Scientist: The target is pRO-2.5, with this sequence: GSEYEIRKALEELKASTAELKRATASLRASTEELKKNPSEDALVENNRLIVEHNAIIVENNRIIAAVLELIVRAIK

The starting minibinder is: MSDDAERARKYNKRKYRLLQEIFDRLTEMADDDSEEAREIRALVKEAMEILLDAVPDDPDQEDVKELAEEILRLV

Structure prediction before any mutation:
Amino acid sequence: GSEYEIRKALEELKASTAELKRATASLRASTEELKKNPSEDALVENNRLIVEHNAIIVENNRIIAAVLELIVRAIK
Amino acid sequence: MSDDAERARKYNKRKYRLLQEIFDRLTEMADDDSEEAREIRALVKEAMEILLDAVPDDPDQEDVKELAEEILRLV
């Protein structure tokens, strides 16, 4: 039923949020390394992590919206 | 991926509208003590807690965070 779908979506959100936290930590560490040891290799890695981080943010937002839509429908 | 920021902004507006709807419906059911209402409040509580954990560092989502916190006070 709708409760099962919401609980399943919440598990996806938990997983996506954990992935987002790891991506945020990786980007922060890369940014600190770039500040400490500026190099082309560090800049390329930082840019890669920015792109990856943004993609994970977009997916996390999509999952949040899906959870919220399921809840809205369940309250009706 | 230059349009990821635009996509994120669009999702923030959508999230806000959905949270407003949830807030309004929870307000309408404030006096409902049925098992169904309690189950919905528990799911909403868990969802808001996870959402707030996911959105801690984005100033562009302050409205979303504030509304999610308001919803937590209702449940």
């Amino acid at each position: 039923g709708s409760e099962y779908e919401i609980r399943k979506a919440l598990e996806e959100l938990k997983a996506s949020t954990a992935e987002l936290k790891r991506a945020t930590a990786s980007l922060r560490a890369s940014t600190e390394e770039l500040k400490k040891n500026p190099s082309e290799d560090a800049l390329v890695e930082n840019n890669r992590l920015i792109v990856e981080h943004n993609a994970i943010i977009v997916e996390n937002n999509r999952i949040i919206a899906a959870v919220l839509e399921l809840i809205v429908r369940a309250i009706k | 991926m230059s349009d990821d920021a635009e996509r994120a902004r669009k999702y923030n507006k959508r999230k806000y509208r959905l949270l407003q709807e949830i807030f309004d419906r929870l307000t309408e059911m404030a006096d409902d003590d049925s098992e169904e209402a309690r189950e919905i409040r528990a799911l909403v509580k868990e969802a808001m807690e996870i959402l707030l954990d996911a959105v801690p560092d984005d100033p562009d989502q302050e409205d979303v965070k504030e509304l999610a916190e308001e919803i937590l006070r209702l449940v």

All structures and binding outcomes discussed here are computed predictions, not measurements.

Does R25A sacrifice predicted binding strength?

Colleague: No, predicted strength is preserved. Arg25, in the binder's first helix, lies against target Val72, Ile75 and Lys76 and hydrogen-bonds to the Val72 backbone. Alanine keeps only the Ile75 contact, so the rest seem dispensable. The starting design remains the parent sequence, which is replaced only when a variant does better.

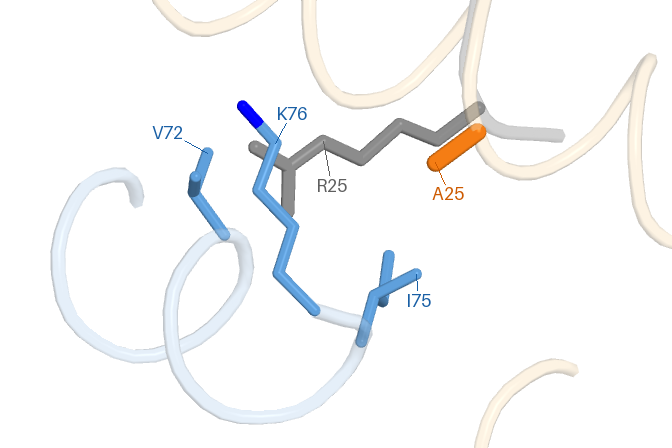
R25A beside target Val72, Ile75 and Lys76, with the old side chain gray, the new one orange and target residues blue. Only one of the repeated predictions is pictured each time, with dashes for its possible hydrogen bonds; a bond that most other predictions lack is treated as absent in the text.

Scientist: Does R7V improve modelled binding to the target?

Colleague: No, it's roughly neutral. Arg7 in the binder's first helix rests on target Val58, while the shorter valine finds no lasting partner. That contact apparently contributes little.

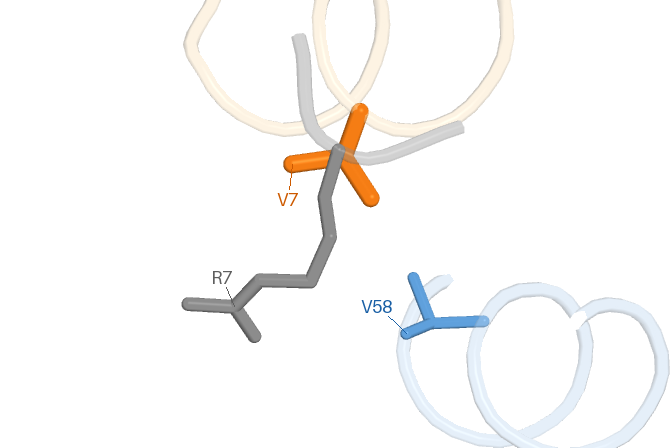
R7V with target Val58.

Scientist: Is predicted binding lower or higher after V44L?

Colleague: Neither; essentially the same. Val44 in the binder's second helix only grazes target Ile71, and the longer leucine settles against it. Elsewhere, binder Glu21 gains a salt bridge to target Lys76 while binder Ile22 loses target Leu68, so the gains and loss may cancel.

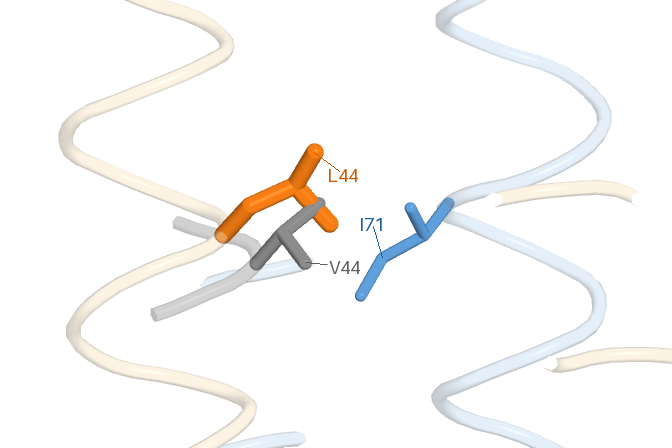
V44L beside target Ile71.

Scientist: Does D60L cost any computed binding strength?

Colleague: No, it holds. Neither aspartate nor leucine at this binder loop position keeps in contact with the target, so the added hydrophobic side chain has no evident partner.

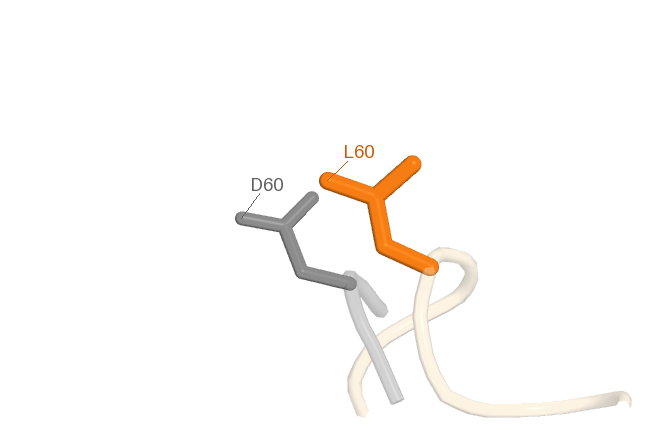
D60L, with no target residue near enough to draw.

Scientist: Does R25G improve predicted binding?

Colleague: Yes, and this variant becomes the parent sequence. Glycine gives up arginine's hydrogen bond and packing, leaving only a faint touch on target Ile75. Binder Glu39 gains contact with target Glu3, while binder Ile40 loses target Ile75. These contacts don't explain the gain, and neither does simply removing arginine, since alanine is neutral. Glycine may let the helices settle differently.

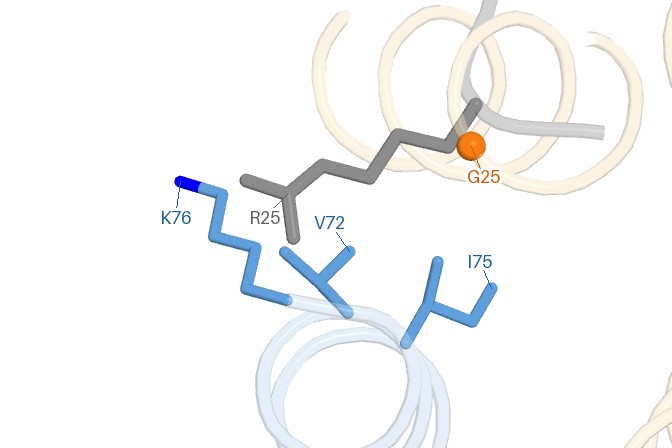
R25G near target Val72, Ile75 and Lys76.

Scientist: Is modelled binding lower or higher after A8R?

Colleague: Neither; it stays about level. Ala8 in the binder's first helix has no stable partner, whereas arginine reaches out to hydrogen-bond with target Asn54. However, binder Asp4 loses its contact with that same asparagine, and binder Tyr11 loses target Arg62, possibly offsetting the new bond.

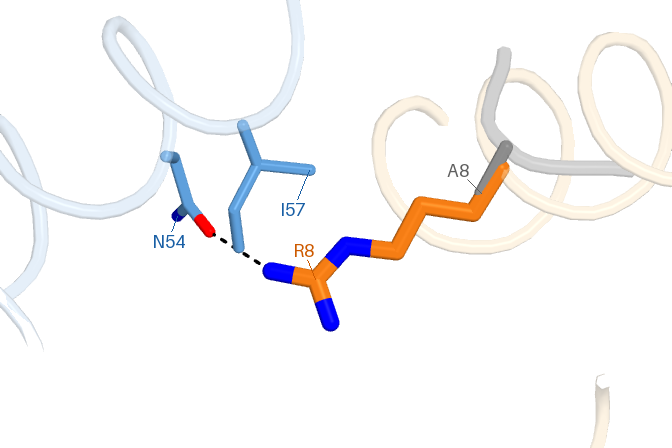
A8R with target Asn54 and Ile57.

Scientist: Does E39R sacrifice predicted strength?

Colleague: No, it is preserved. Glu39 in the binder's second helix sits near the like-charged target Glu3 but forms a salt bridge with target Arg7. Arginine bridges to Glu3 instead. Because the target offers both charges here, the reversal probably just trades partners.

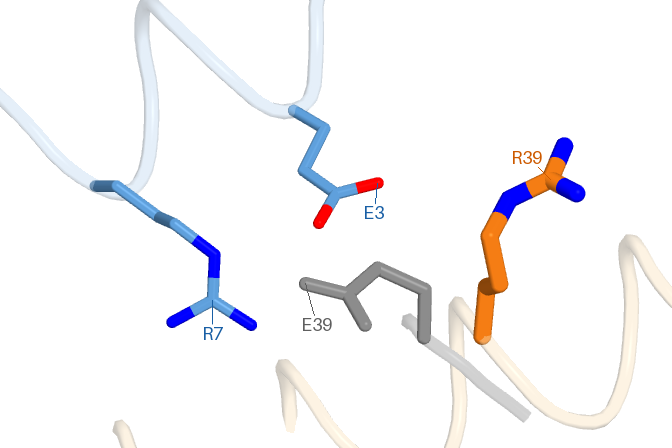
E39R near target Glu3 and Arg7.

Scientist: Is Y11H expected to improve binding?

Colleague: No, it's roughly neutral. Tyr11 in the binder's first helix lies against target Asn61 and Arg62, and the smaller histidine ring keeps only Asn61. Some contacts with target Asn54, Val58 and Ile64 also drop away, yet the full tyrosine ring seems unnecessary.

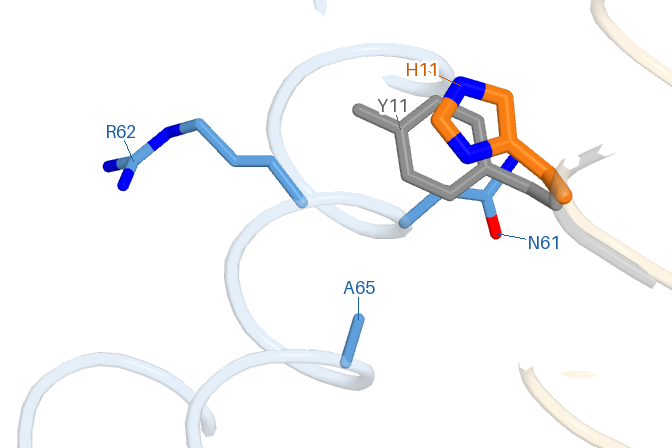
Y11H with target Asn61, Arg62 and Ala65.

Scientist: Is computed binding lower or higher after R14E?

Colleague: Neither; essentially the same. Arg14 in the binder's first helix touches target Ala65 and forms a salt bridge with target Glu69. Glutamate loses both and puts two negative charges close together. The contacts don't explain that tolerance, though salt bridges exposed to water often contribute little.

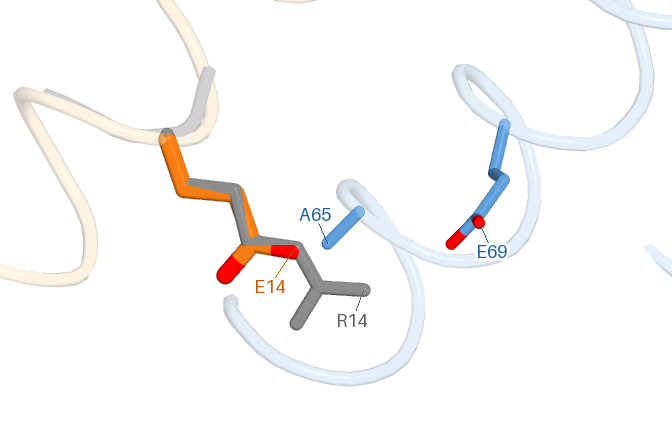
R14E beside target Ala65 and Glu69.

Scientist: Does A47G give up any predicted strength?

Colleague: No, it is maintained. Ala47 in the binder's second helix only brushes target Leu10, Val67 and Ile71, and glycine still brushes Leu10. The missing methyl group presumably supplies little packing.

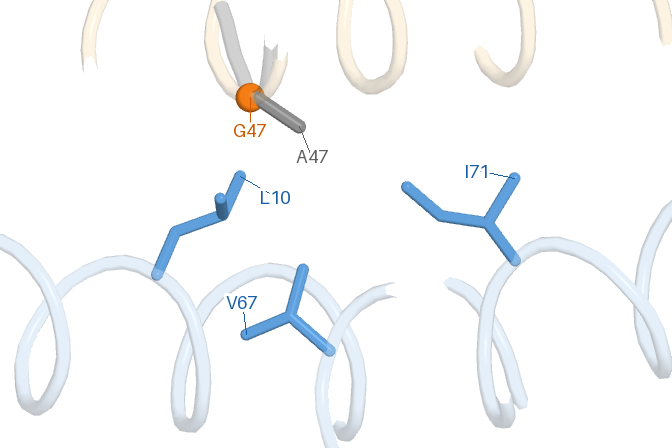
A47G with target Leu10, Val67 and Ile71.

Scientist: Does L43I improve modelled binding?

Colleague: No, it makes little difference. Leu43 in the binder's second helix sits against target Glu3, Ile6 and Arg7. Isoleucine, which branches closer to the backbone, loses Glu3. Meanwhile binder Ala47 and Ile50 gain packing against target Leu10, and binder Ile40 against target Ile75, which may compensate.

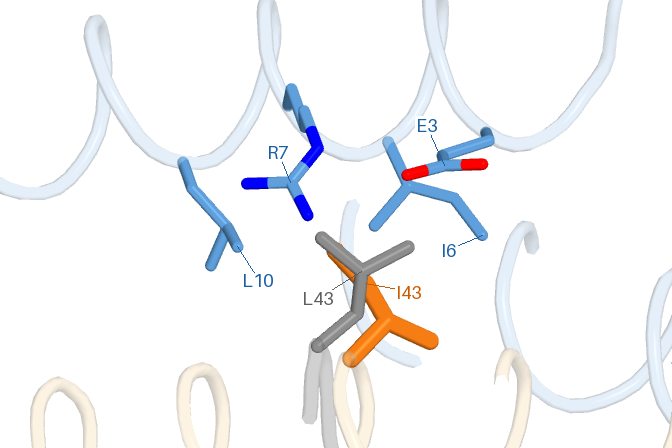
L43I among target Glu3, Ile6, Arg7 and Leu10.

Scientist: Is predicted binding lower or higher after E39D/L43A?

Colleague: Neither; about the same. Both changes shorten side chains in the binder's second helix. Aspartate stays against target Glu3 but loses the salt bridge to target Arg7. Alanine replaces leucine's packing with light touches on target Ile6, Leu10 and Ile71. New contacts from binder Ile40 to target Ile75 and binder Ile50 to target Thr17 may cushion the losses. The parent sequence still carries only R25G.

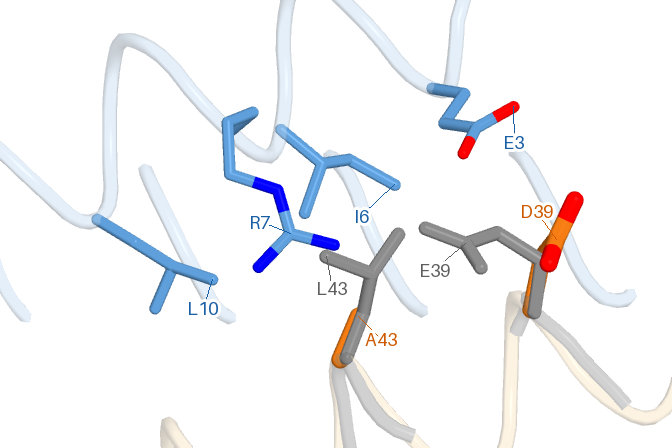
E39D/L43A with target Glu3, Ile6, Arg7 and Leu10.

Scientist: Does D53E sacrifice computed binding strength?

Colleague: No, predicted strength improves, and D53E joins R25G in the parent sequence. At this position in the binder's second helix, both aspartate and glutamate form a salt bridge with target Lys21. Glutamate's extra methylene may let the charges meet with less strain, but that is an inference, since no new partner appears.

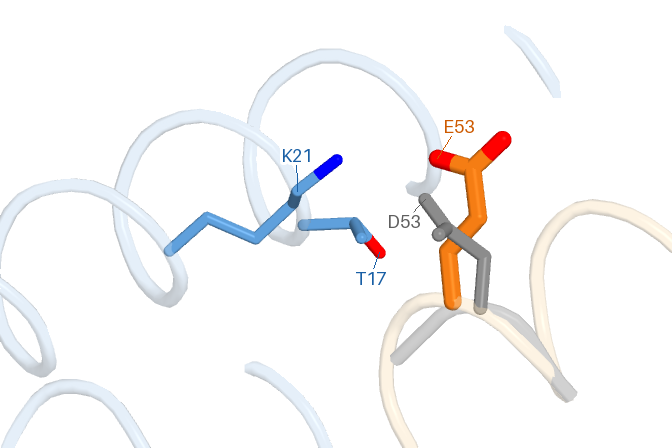
D53E near target Thr17 and Lys21.

Scientist: Does R14Q/K15G improve predicted binding?

Colleague: No, it's roughly neutral. In the binder's first helix, glutamine keeps arginine's contact with target Ala65 but loses the bridge to Glu69. Glycine gives up lysine's hydrogen bond to target Asn61 and its packing against Ile64, and just skims target Leu68. Binder Ala8 gains a backbone hydrogen bond with Asn61, and binder Asp4 and Tyr11 reach target Val58, perhaps making up the difference.

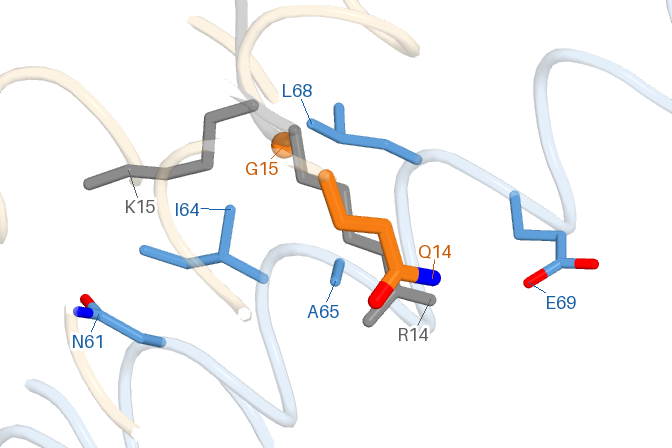
R14Q/K15G with target Asn61, Ile64, Ala65, Leu68 and Glu69.

Scientist: Is modelled binding lower or higher after R7F?

Colleague: Neither; essentially unchanged. Phenylalanine rests on target Val58 just as binder Arg7 does. Together with the valine variant, this suggests that the position is fairly indifferent to charge and size.

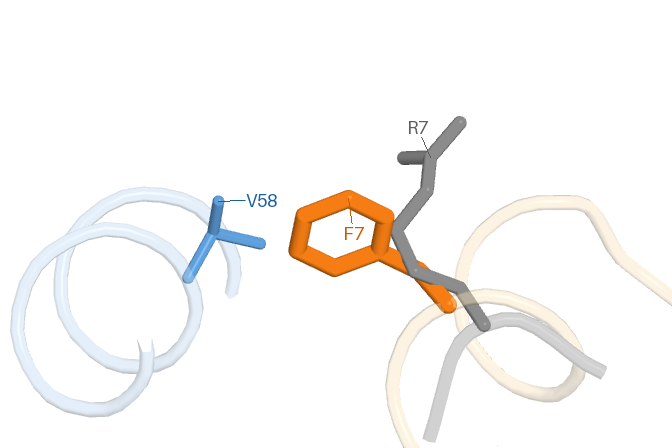
R7F beside target Val58.

Scientist: Does L43I, made on the current parent sequence, sacrifice predicted strength?

Colleague: Yes, predicted binding is weaker, so the binder keeps Leu43. Isoleucine retains target Ile6 and gains Ile71, but loses both Glu3 and Arg7. Binder Ile40 also loses target Ala74, and binder Val44 loses target Ile71. The same change is neutral before D53E, where it keeps target Arg7 and its neighbors gain packing. Its cost therefore seems to depend on how the surrounding helix sits.

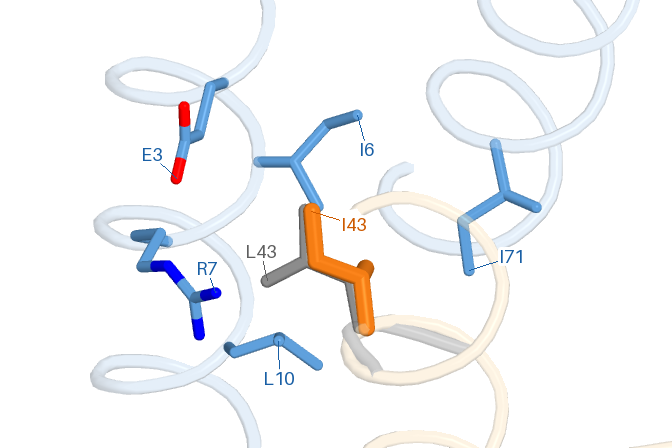
L43I with target Glu3, Ile6, Arg7, Leu10 and Ile71.

Scientist: Does P56E/D58Q improve computed binding?

Colleague: Yes, and both changes enter the parent sequence. Binder Pro56, near the end of the second helix, and Asp58, in the following loop, have no lasting target contacts. Now Glu56 forms a salt bridge with target Lys21, while Gln58 lies against target Ile57 and hydrogen-bonds to target Asn60 and Asn61. Glutamine's amide can both donate and accept hydrogen bonds, which suits asparagine partners.

Nearby, binder Glu53 gains a backbone hydrogen bond with target Lys21, and binder Asp57 meets target Leu20, although some packing at target Ala74 and Ile75 is lost. The extended interface probably explains the gain, and removing proline may free the backbone, but neither change can be credited alone.

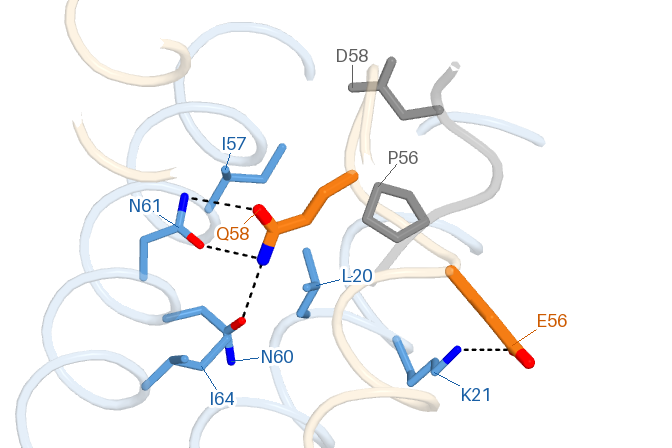
P56E/D58Q, with the old binder laid onto the new pose, near target Leu20, Lys21, Ile57, Asn60, Asn61 and Ile64.

Scientist: Is predicted binding lower or higher after V44I?

Colleague: Neither; essentially the same, so the binder keeps Val44. Isoleucine turns valine's glancing touch on target Ile71 into fuller packing, while binder Leu26 loses target Ile75. As with leucine here, extra bulk brings no evident net benefit.

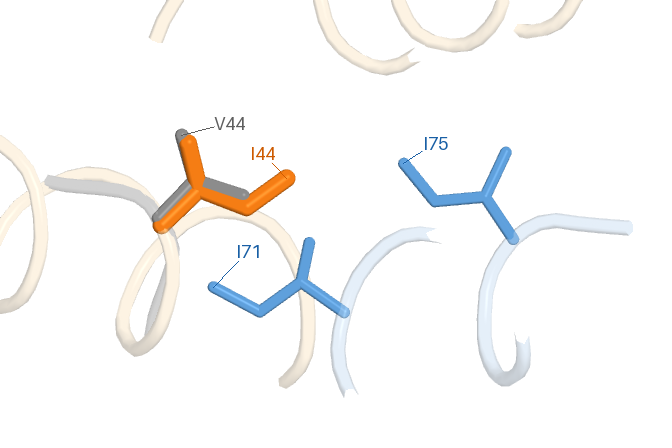
V44I beside target Ile71 and Ile75.

Scientist: Which design is best overall?

Colleague: The one carrying R25G/D53E/P56E/D58Q, which is predicted to bind far better than the start and has a confidently modelled interface. Its sequence is: MSDDAERARKYNKRKYRLLQEIFDGLTEMADDDSEEAREIRALVKEAMEILLEAVEDQPDQEDVKELAEEILRLV

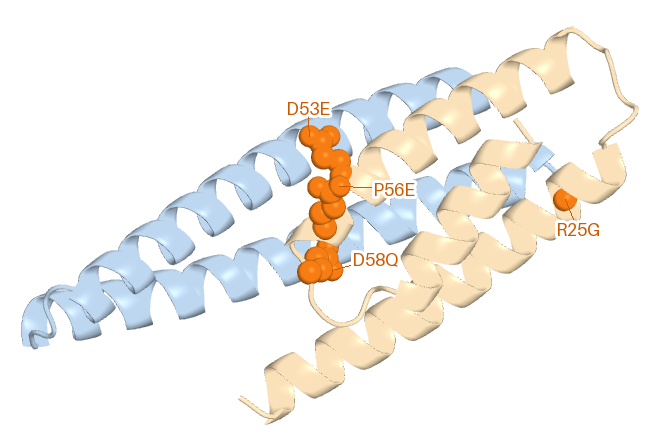
The whole final complex, with the target pale blue, the binder pale orange and side chains that differ from the start as orange spheres.

Scientist: What does this target want from a binder?

Colleague: The predictions favor two helices presenting a hydrophobic face, with polar contacts around it. On the first, binder Leu18, Leu19, Ile22 and Leu26 cover the target's stretch from Ala65 to Ile75. On the second, binder Leu43, Ile50, Leu51 and Ala54 meet target residues including Ile6, Leu13, Thr17, Ile64 and Leu68. Of these binder positions only 43 is varied, so the importance of the others is inferred from their contacts.

The predicted gains come at the edges: glycine at binder position 25, glutamate at 53 near target Lys21, and the combination of glutamate at 56 for that same lysine with glutamine at 58 for target Asn60 and Asn61.

The predictions argue against isoleucine at binder position 43, which is neutral in one setting and harmful in another. They also give no reason to add bulk at 44, put hydrophobic residues at 7 or 60, or reverse the charges at 14 or 39. A new contact often comes with a loss elsewhere, so each change is best judged across the whole modelled interface, in the sequence that will carry it.